The target was a CBS domain-containing protein from Actinomycetes.

Target sequence: MPLLSARRLARRATLVTPDTPLAEAVRRAHTDHAGALVVVDHDGAPRGLVSEKAVTQTPEHRRPWVTVGDLTRGLEPDLTLPADLRGEALIEALRRAPAPEYLLLEPDGRVYGVLTVSDVDRTFTGI

Starting nanobody binder, numbered sequentially along the chain: EVQLVESGGGLVQAGGSLRLSCVASGIDLERYQIAWYRQPPGNERDWVATIWAGVTFYADSVKGRFTVSRDNAKNTLYLQMNSLEPEDTATYYCWDIINYIWGQGTLVTVSS

A model of the two together, with the target as the first chain:
């Protein structure tokens, strides 16, 4: 198995504000070819993630009336990882604070993307 | 409540060295991404260096001259600045991206 890389495994994310309707957020993610939604404040600070489960559990007819803020998991230190994590350091980070999804940040704090455990698990099928 | 306090700034001659400190309270630096930024007079804040998960990152402009380190027992982040140049003159801040909290800053002036 090649060395794991958070950057290579990451999904592109569409950045939305908390008051964005979920229907619009999903449409923008589709247009952007993004696999994740990241919620940011008005000044660009990351505030949280909208999980895949939360989106799929929201019926389509409800999505214009639900905001991404209503579905956001708030950020905790355990839900963020450096985008540059690779190999053993990445595995250790995932084991230390298990979660289904993590926000990946650049060293300067900009959002890089989202890492999902399911994507990491798929990579392990060849080990 | 999260608080970041920088210190160690001052006037130094070009070619000299200075060590800055950032003391954190209300968070455990081992778990958080805390970065050094600087704001030169009349300009925007620029990222300088980050230590996170035991890995260090540097802006190209400071690589080889600056070293970031952390003392978890003292909950303190350090920035060792060597071979200082006049363009390093700035107010230096530490920044907590998760809580969106800046320290008050410490001024570094590098004279020719």
């Amino acid at each position: 198995m090649p060395l794991l890389s958070a950057r290579r495994l990451a999904r592109r994310a569409t950045l939305v504000t908390p008051d964005t309707p979920l229907a619009e957020a999903v449409r923008r993610a589709h247009t952007d070819h993004a696999g994740a939604l990241v919620v940011v404040d008005h000044d660009g600070a990351p505030r949280g993630l909208v999980s895949e489960k939360a989106v799929t559990q929201t019926p389509e007819h409800r999505r214009p009336w639900v905001t991404v803020g209503d579905l956001t998991r708030g950020l905790e230190p355990d839900l963020t990882l450096p985008a540059d994590l690779r190999g053993e350091a990445l595995i250790e980070a995932l084991r230390r604070a298990p979660a289904p999804e993590y926000l990946l940040l650049e060293p300067d704090g900009r959002v890089y993307g989202v890492l999902t455990v399911s994507d990491v698990d798929r990579t392990f099928t060849g080990i | 409540e999260v608080q970041l306090v920088e210190s160690g700034g001052g006037l130094v001659q070009a070619g000299g060295s200075l060590r800055l400190s950032c003391v954190a309270s209300g968070i455990d630096l081992e778990r958080y991404q805390i970065a050094w930024y600087r704001q030169p007079p009349g300009n925007e804040r620029d990222w300088v260096a980050t230590i996170w998960a035991g890995v260090t990152f540097y802006a190209d402009s400071v690589k080889g001259r600056f070293t970031v380190s952390r003392d978890n027992a003292k909950n303190t982040l350090y920035l060792q600045m060597n071979s200082l140049e006049p363009e390093d003159t700035a107010t230096y801040y530490c920044w907590d991206i998760i809580n969106y909290i800046w320290g008050q800053g410490t001024l570094v002036t590098v004279s020719s």

All structures and binding effects described here were computed rather than measured, and would need to be confirmed by experiment.

The first variant, R31T+Y32E, removed a positive charge and exchanged an aromatic ring for an acid in the binder's CDR1. The starting design could not be placed reliably on the target, so its residues had no assignable partners. Given these swaps, predicted binding dropped. The variant's placement was also uncertain, leaving no contacts to explain the loss.

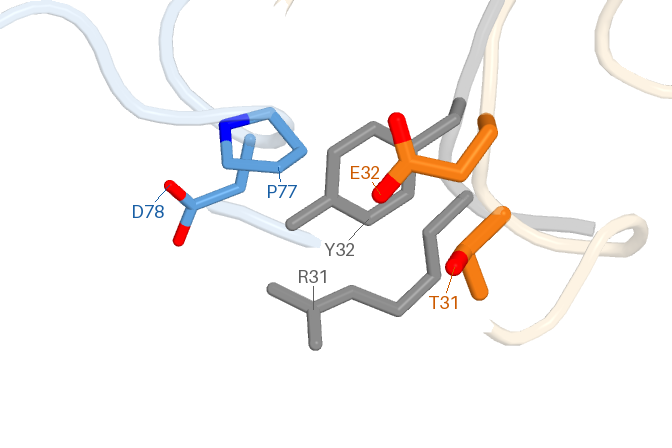
R31T+Y32E is shown with target P77 and D78, with old side chains in gray, new ones in orange and target residues in blue. These views use one predicted model apiece and draw its polar contacts as dashes; a bond that most other predictions lack is treated as absent in the text.

R31G+T50S, also made on the starting design, deleted the CDR1 arginine side chain and trimmed a methyl group from CDR2. Once these swaps were made, the modelled interaction was undermined. No clear binding mode emerged. Both variants lacking R31 had fared worse, but each carried a second swap that could have been responsible.

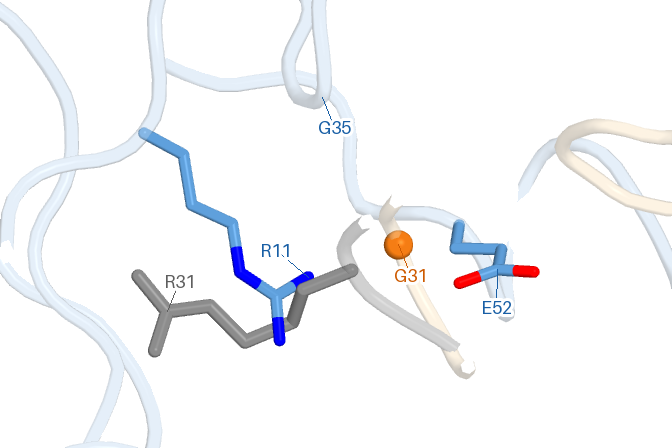
R31G is shown with target R11, G35 and E52, with the old binder laid onto the new pose.

W52F+I98W made an aromatic side chain smaller in CDR2 and introduced a bulky one in CDR3. With this pair applied, contact with the target was expected to weaken. The complex remained poorly defined, so any crowding by the new tryptophan was conjecture.

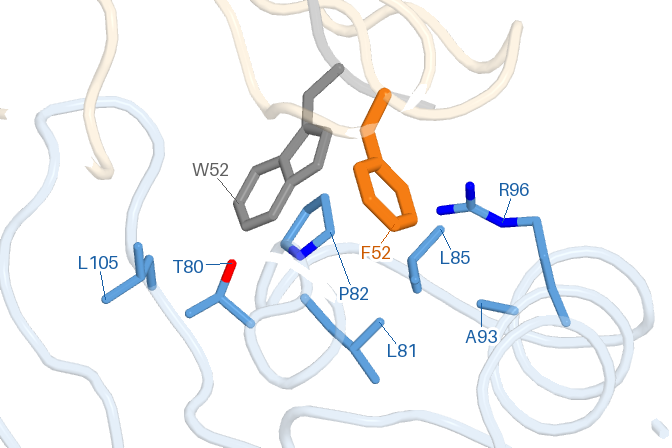
W52F is shown with target residues including T80, L81, P82 and L105.

Y32F+W52E removed the hydroxyl from a CDR1 tyrosine and replaced the CDR2 tryptophan with an acid. Predicted affinity decreased relative to the starting design. Giving up a broad ring may have cost nonpolar surface, although there was no dependable structure against which to check this.

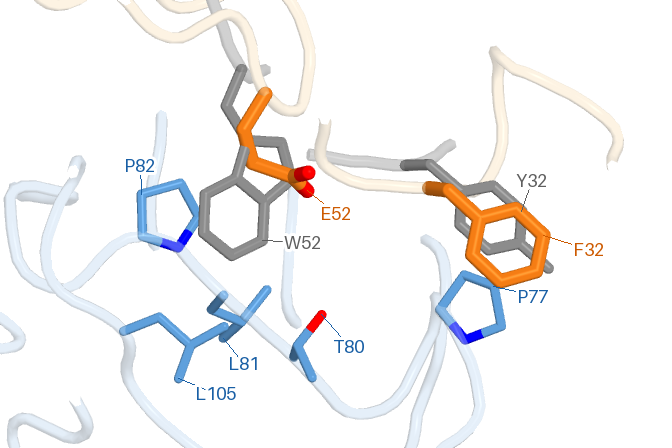
Y32F+W52E is shown with target P77, T80, L81, P82 and L105.

W52I+F57L turned two aromatic residues of CDR2 into branched aliphatic ones. Computed binding to the target fell, and the binder's position stayed unresolved. Since both sites remained hydrophobic, size or ring shape may have mattered at one or both.

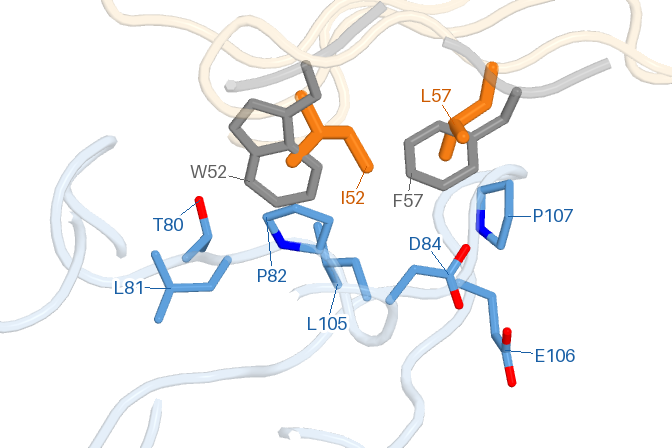
W52I+F57L is shown with target residues including T80, P82, D84, L105 and P107.

A53F+Y100K added a ring to CDR2 and replaced one in CDR3 with a flexible, positively charged lysine. After these swaps, the predicted interaction was weaker than that of the starting design. No trustworthy contacts were available to assign the effect to either loop.

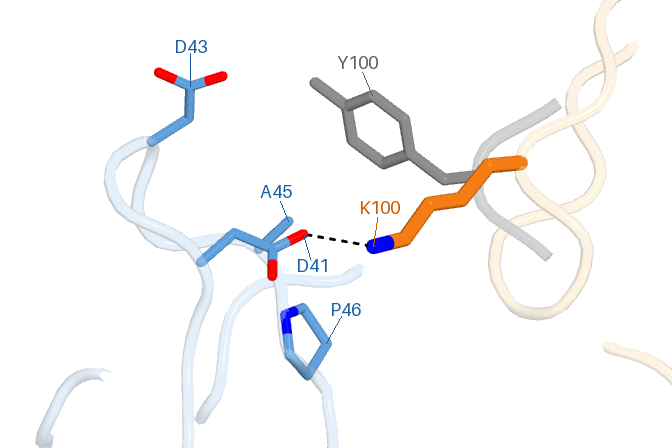
Y100K is shown with target D41, D43, A45 and P46.

Y32L+Y100K paired the same lysine with a leucine in place of the CDR1 tyrosine. When both were applied, the hold on the target was predicted to loosen, again without a settled orientation. The shared lysine was a plausible liability, though it was never tested alone.

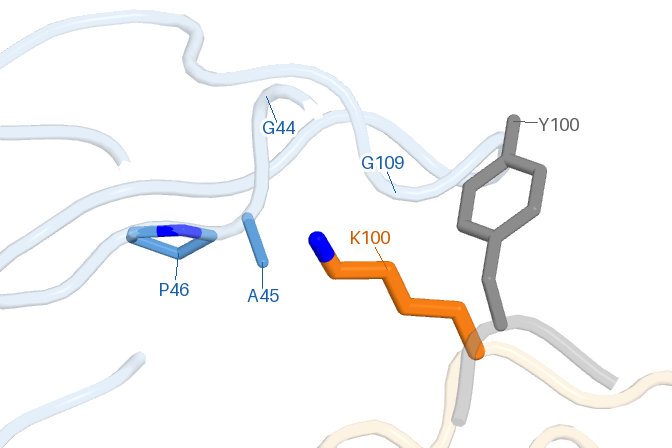
Y100K is shown with target G44, A45, P46 and G109, with the old binder superposed on the new pose.

W52F+I98Q combined the smaller CDR2 ring with a neutral, polar glutamine in CDR3. Computed affinity roughly matched that of the starting design, which remained the best design so far. Contacts were still indeterminate. This variant differed from W52F+I98W only at position 98, suggesting that glutamine was more easily accommodated there than tryptophan.

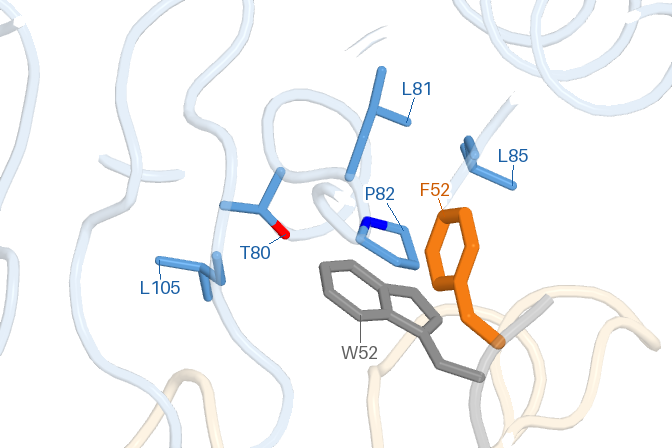
W52F is shown with target T80, L81, P82, L85 and L105.

E30N+I97K removed an acid from CDR1 and put lysine in place of a CDR3 isoleucine, making the binder more positive. Given this pair, predicted binding declined. Either the shift in charge or the loss of a nonpolar side chain could have contributed, but the modelled complex was too uncertain to distinguish them.

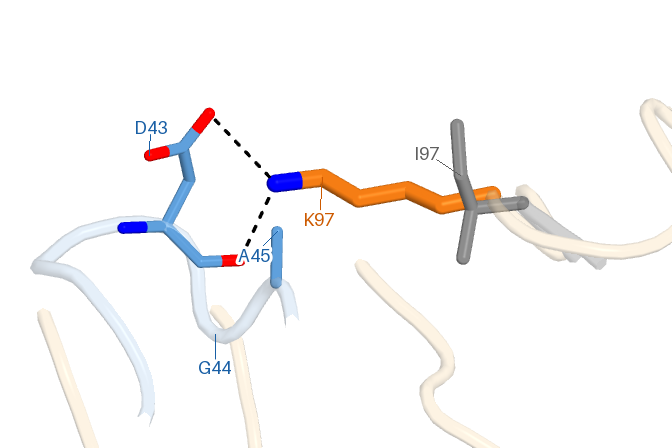
I97K is shown with target D43, G44 and A45, with the old binder overlaid on the new pose.

W52F+W95H replaced tryptophans in CDR2 and CDR3 with smaller rings, the histidine also being more polar. Once both were in place, the computed interaction weakened, and no reliable interface appeared. W52F had been tolerated alongside I98Q, which pointed tentatively to W95H as the cost. None of the swaps up to this point was kept.

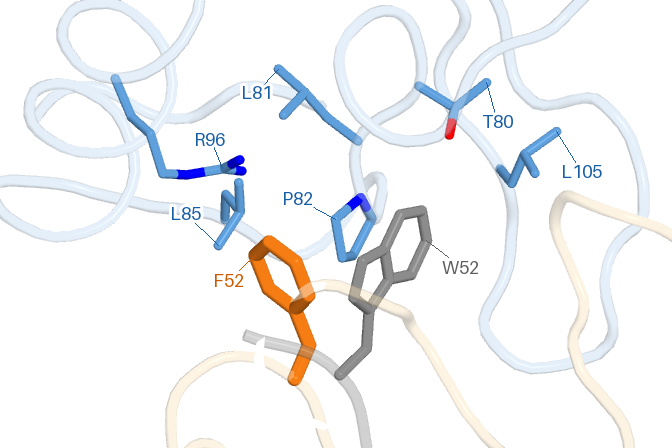
W52F is shown with target residues including T80, P82, R96 and L105.

G54E+I97M replaced a CDR2 glycine with glutamate and a CDR3 isoleucine with the longer, unbranched methionine. Neither original residue had known partners. With these swaps applied, contact with the target was predicted to strengthen greatly, and the variant became the best design so far. The binder now adopted a defined position, in which M97 rested against target L105 and G109, while E54 made no persistent contact. A flexible nonpolar chain plausibly suited the surface formed by a leucine and a glycine. An indirect contribution from E54, through loop shape or charge, could not be excluded.

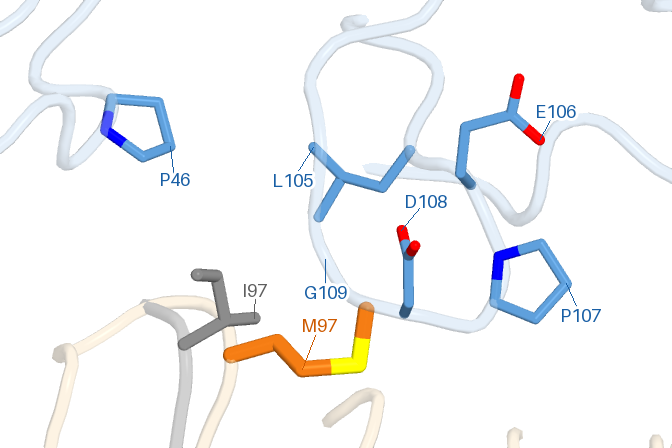
I97M is shown with target P46 and the stretch from L105 to G109.

I98T+Y100F was made with G54E+I97M carried forward. In CDR3, I98 had lain against target T80, and Y100 against target A45 and P46. Predicted affinity decreased sharply relative to the best design so far, and the binder lost its defined placement. The smaller, more polar threonine may have covered target T80 poorly, or the tyrosine hydroxyl may have mattered in a way the contacts did not reveal.

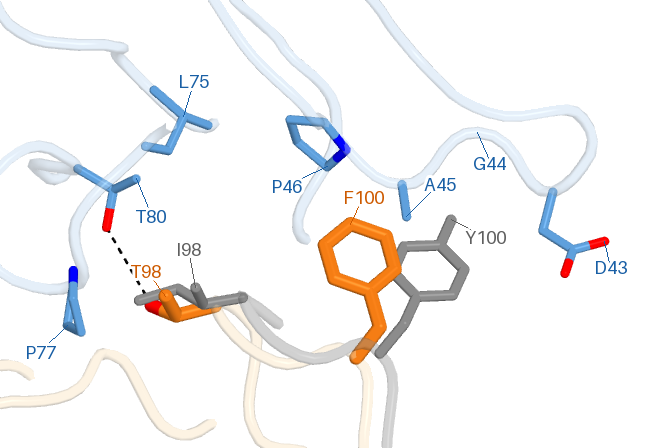
I98T+Y100F is shown with target residues including A45, P46, P77 and T80.

Q33G+F57Y removed a CDR1 side chain and added a hydroxyl to a CDR2 ring. Q33 had hydrogen-bonded to target T80 and touched P82 and L105, while F57 had sat against target P82, D84 and P107. Given these swaps, predicted binding rose, and both were kept in the new best design so far.

G33 had no lasting contact, whereas Y57 formed a hydrogen bond to target D84 and stayed against D84 and P107. Elsewhere, W52 gained target T80 and L105 while leaving L85, and M97 reached target P107. Binder R31 lost its contact with target P77, and framework W47 lost its hydrogen bond to the target P107 backbone. The new hydroxyl probably gave the aspartate a suitable donor, and removing the glutamine may have let W52 settle onto the vacated surface. The two contributions were not separated.

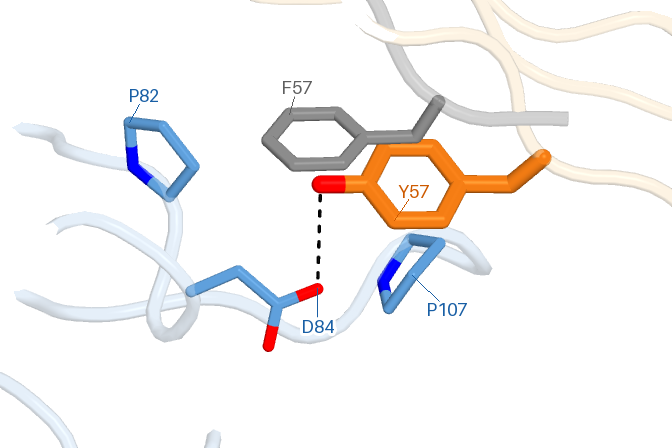
F57Y is shown with target P82, D84 and P107.

Y57N+I98D put short polar side chains into this updated design. Y57 had engaged target D84 and P107, and I98 had covered target P77 and T80. Once the pair was introduced, the modelled interaction was severely undermined, and the binder could no longer be positioned with confidence. Asparagine probably lacked the reach and flat face of tyrosine, while aspartate would be costly to bury against a proline and a threonine.

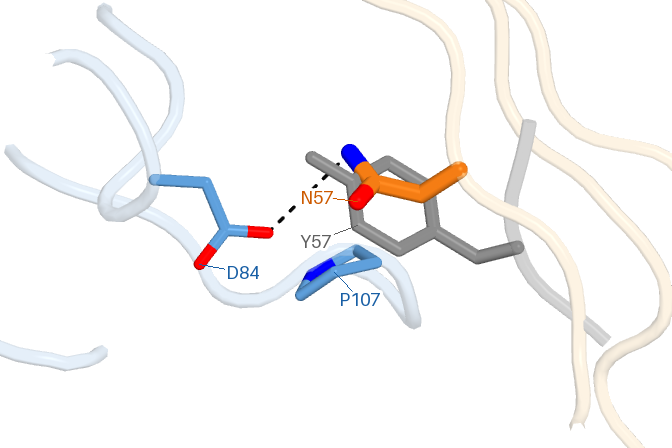
Y57N is shown with target D84 and P107.

T50P+Y57E altered two CDR2 residues that had both touched target P107. T50 had also hydrogen-bonded to that proline's backbone, and Y57 to target D84. When the swaps were applied, contact with the target was expected to weaken greatly. No dependable arrangement remained. Proline cannot donate a hydrogen bond and may have distorted the local backbone, and glutamate may have been repelled by target D84.

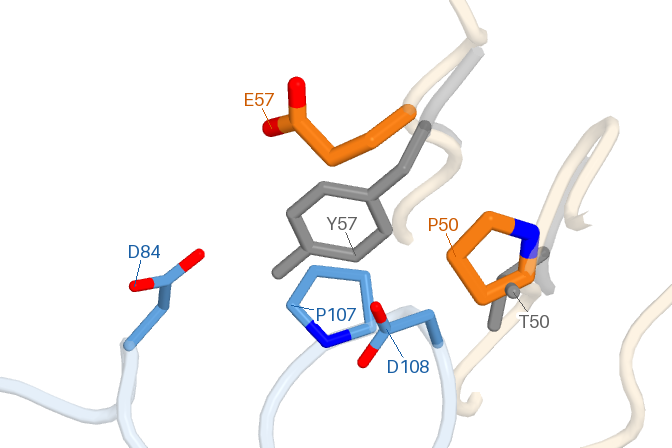
T50P+Y57E is shown with target D84, P107 and D108, with the variant laid onto the earlier design's pose.

E54D+M97P shortened the CDR2 acid, which had no stable target partner, and replaced the CDR3 methionine that had spanned target L105, P107 and G109. Computed affinity fell far below that of the best design so far. D54 likewise found no steady partner, and P97 retained only target G109. Y100 gained a hydrogen bond to the backbone of target D43 but left P46, Y57 lost its bond to target D84, and I98 lost target P77. The short, rigid proline probably both reduced packing and reshaped CDR3, although E54D may have added to the loss.

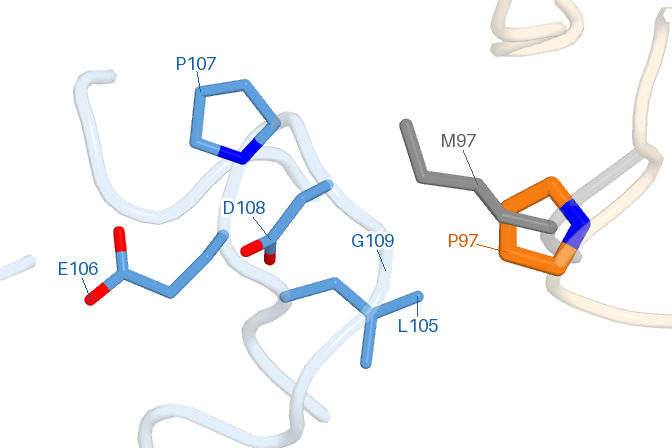
M97P is shown with target L105, E106, P107, D108 and G109.

I98E+Y100R introduced opposite charges into CDR3, where I98 had contacted target P77 and T80, and Y100 had lain along target G44, A45 and P46. With these swaps, predicted binding dropped steeply, and the geometry of the complex became uncertain. Both target patches were uncharged, so they probably offered little compensation for stripping water from glutamate or arginine.

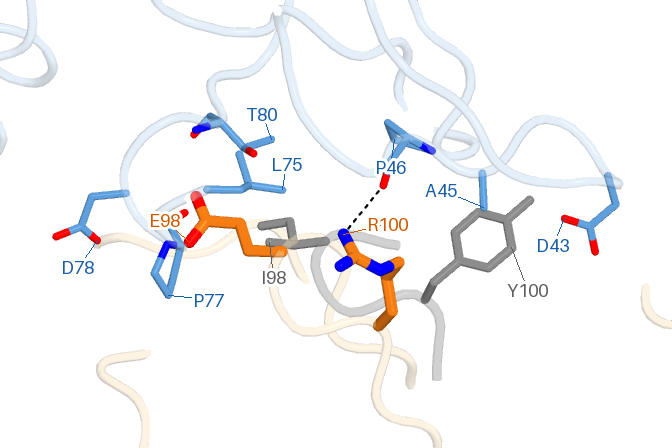
I98E+Y100R is shown with target residues including A45, P46, P77 and T80.

M97P+N99R changed two CDR3 residues. M97 had bridged target L105, P107 and G109, whereas N99 had only grazed target R47 and P77. Once these swaps were made, the predicted interaction was weaker than in the best design so far. P97 touched only target L105, and R99 lay against target P77. Proline again covered less of the surface than methionine, a likely cause of the decline. The loss was milder than with E54D+M97P, which could have reflected either the arginine contact or the retention of E54.

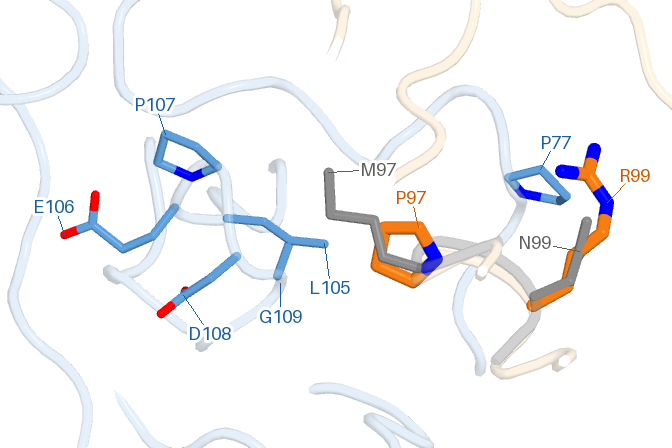
M97P+N99R is shown with target P77 and the stretch from L105 to G109.

The best design overall carried Q33G+G54E+F57Y+I97M. It was predicted to bind far better than the starting design, through an interface modelled with moderate confidence.

Final sequence: EVQLVESGGGLVQAGGSLRLSCVASGIDLERYGIAWYRQPPGNERDWVATIWAEVTYYADSVKGRFTVSRDNAKNTLYLQMNSLEPEDTATYYCWDMINYIWGQGTLVTVSS

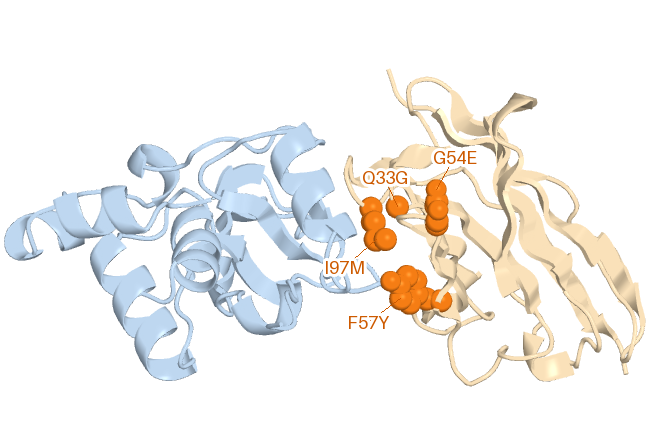
The whole final complex is shown with the target in pale blue, the binder in pale orange and the side chains that differ from the start as orange spheres.

Taken together, the predictions favored aromatic and nonpolar side chains laid over the target's proline-bearing loops and neighboring strands, supported by hydrogen bonds. In CDR3, this meant a long, flexible methionine at 97 against target L105, P107 and G109, isoleucine at 98 against target P77 and T80, and tyrosine at 100 along target G44 to P46. W95 added contact with target G109.

In CDR2, the favored design placed a broad ring at 52 over target T80, L81, P82 and L105, possibly given room by glycine at 33. A tyrosine at 57 both covered target P107 and hydrogen-bonded to D84. Further hydrogen bonds joined binder Y32 to target D78, T50 to the target P107 backbone, and framework Y37 to the target D108 backbone, with framework W47 resting on target P107 and D108. E54 had no evident interface role, and binder R31 sat near the like charge of target R96, a possible repulsion that was not tested in this design.

The predictions argued against proline at 50 or 97, charged residues at 97, 98 or 100, and loss of the ring at 52 or 57. Even the modest I98T+Y100F pair was strongly disfavored. Because the swaps were all made in pairs, these preferences for individual positions remained inferences.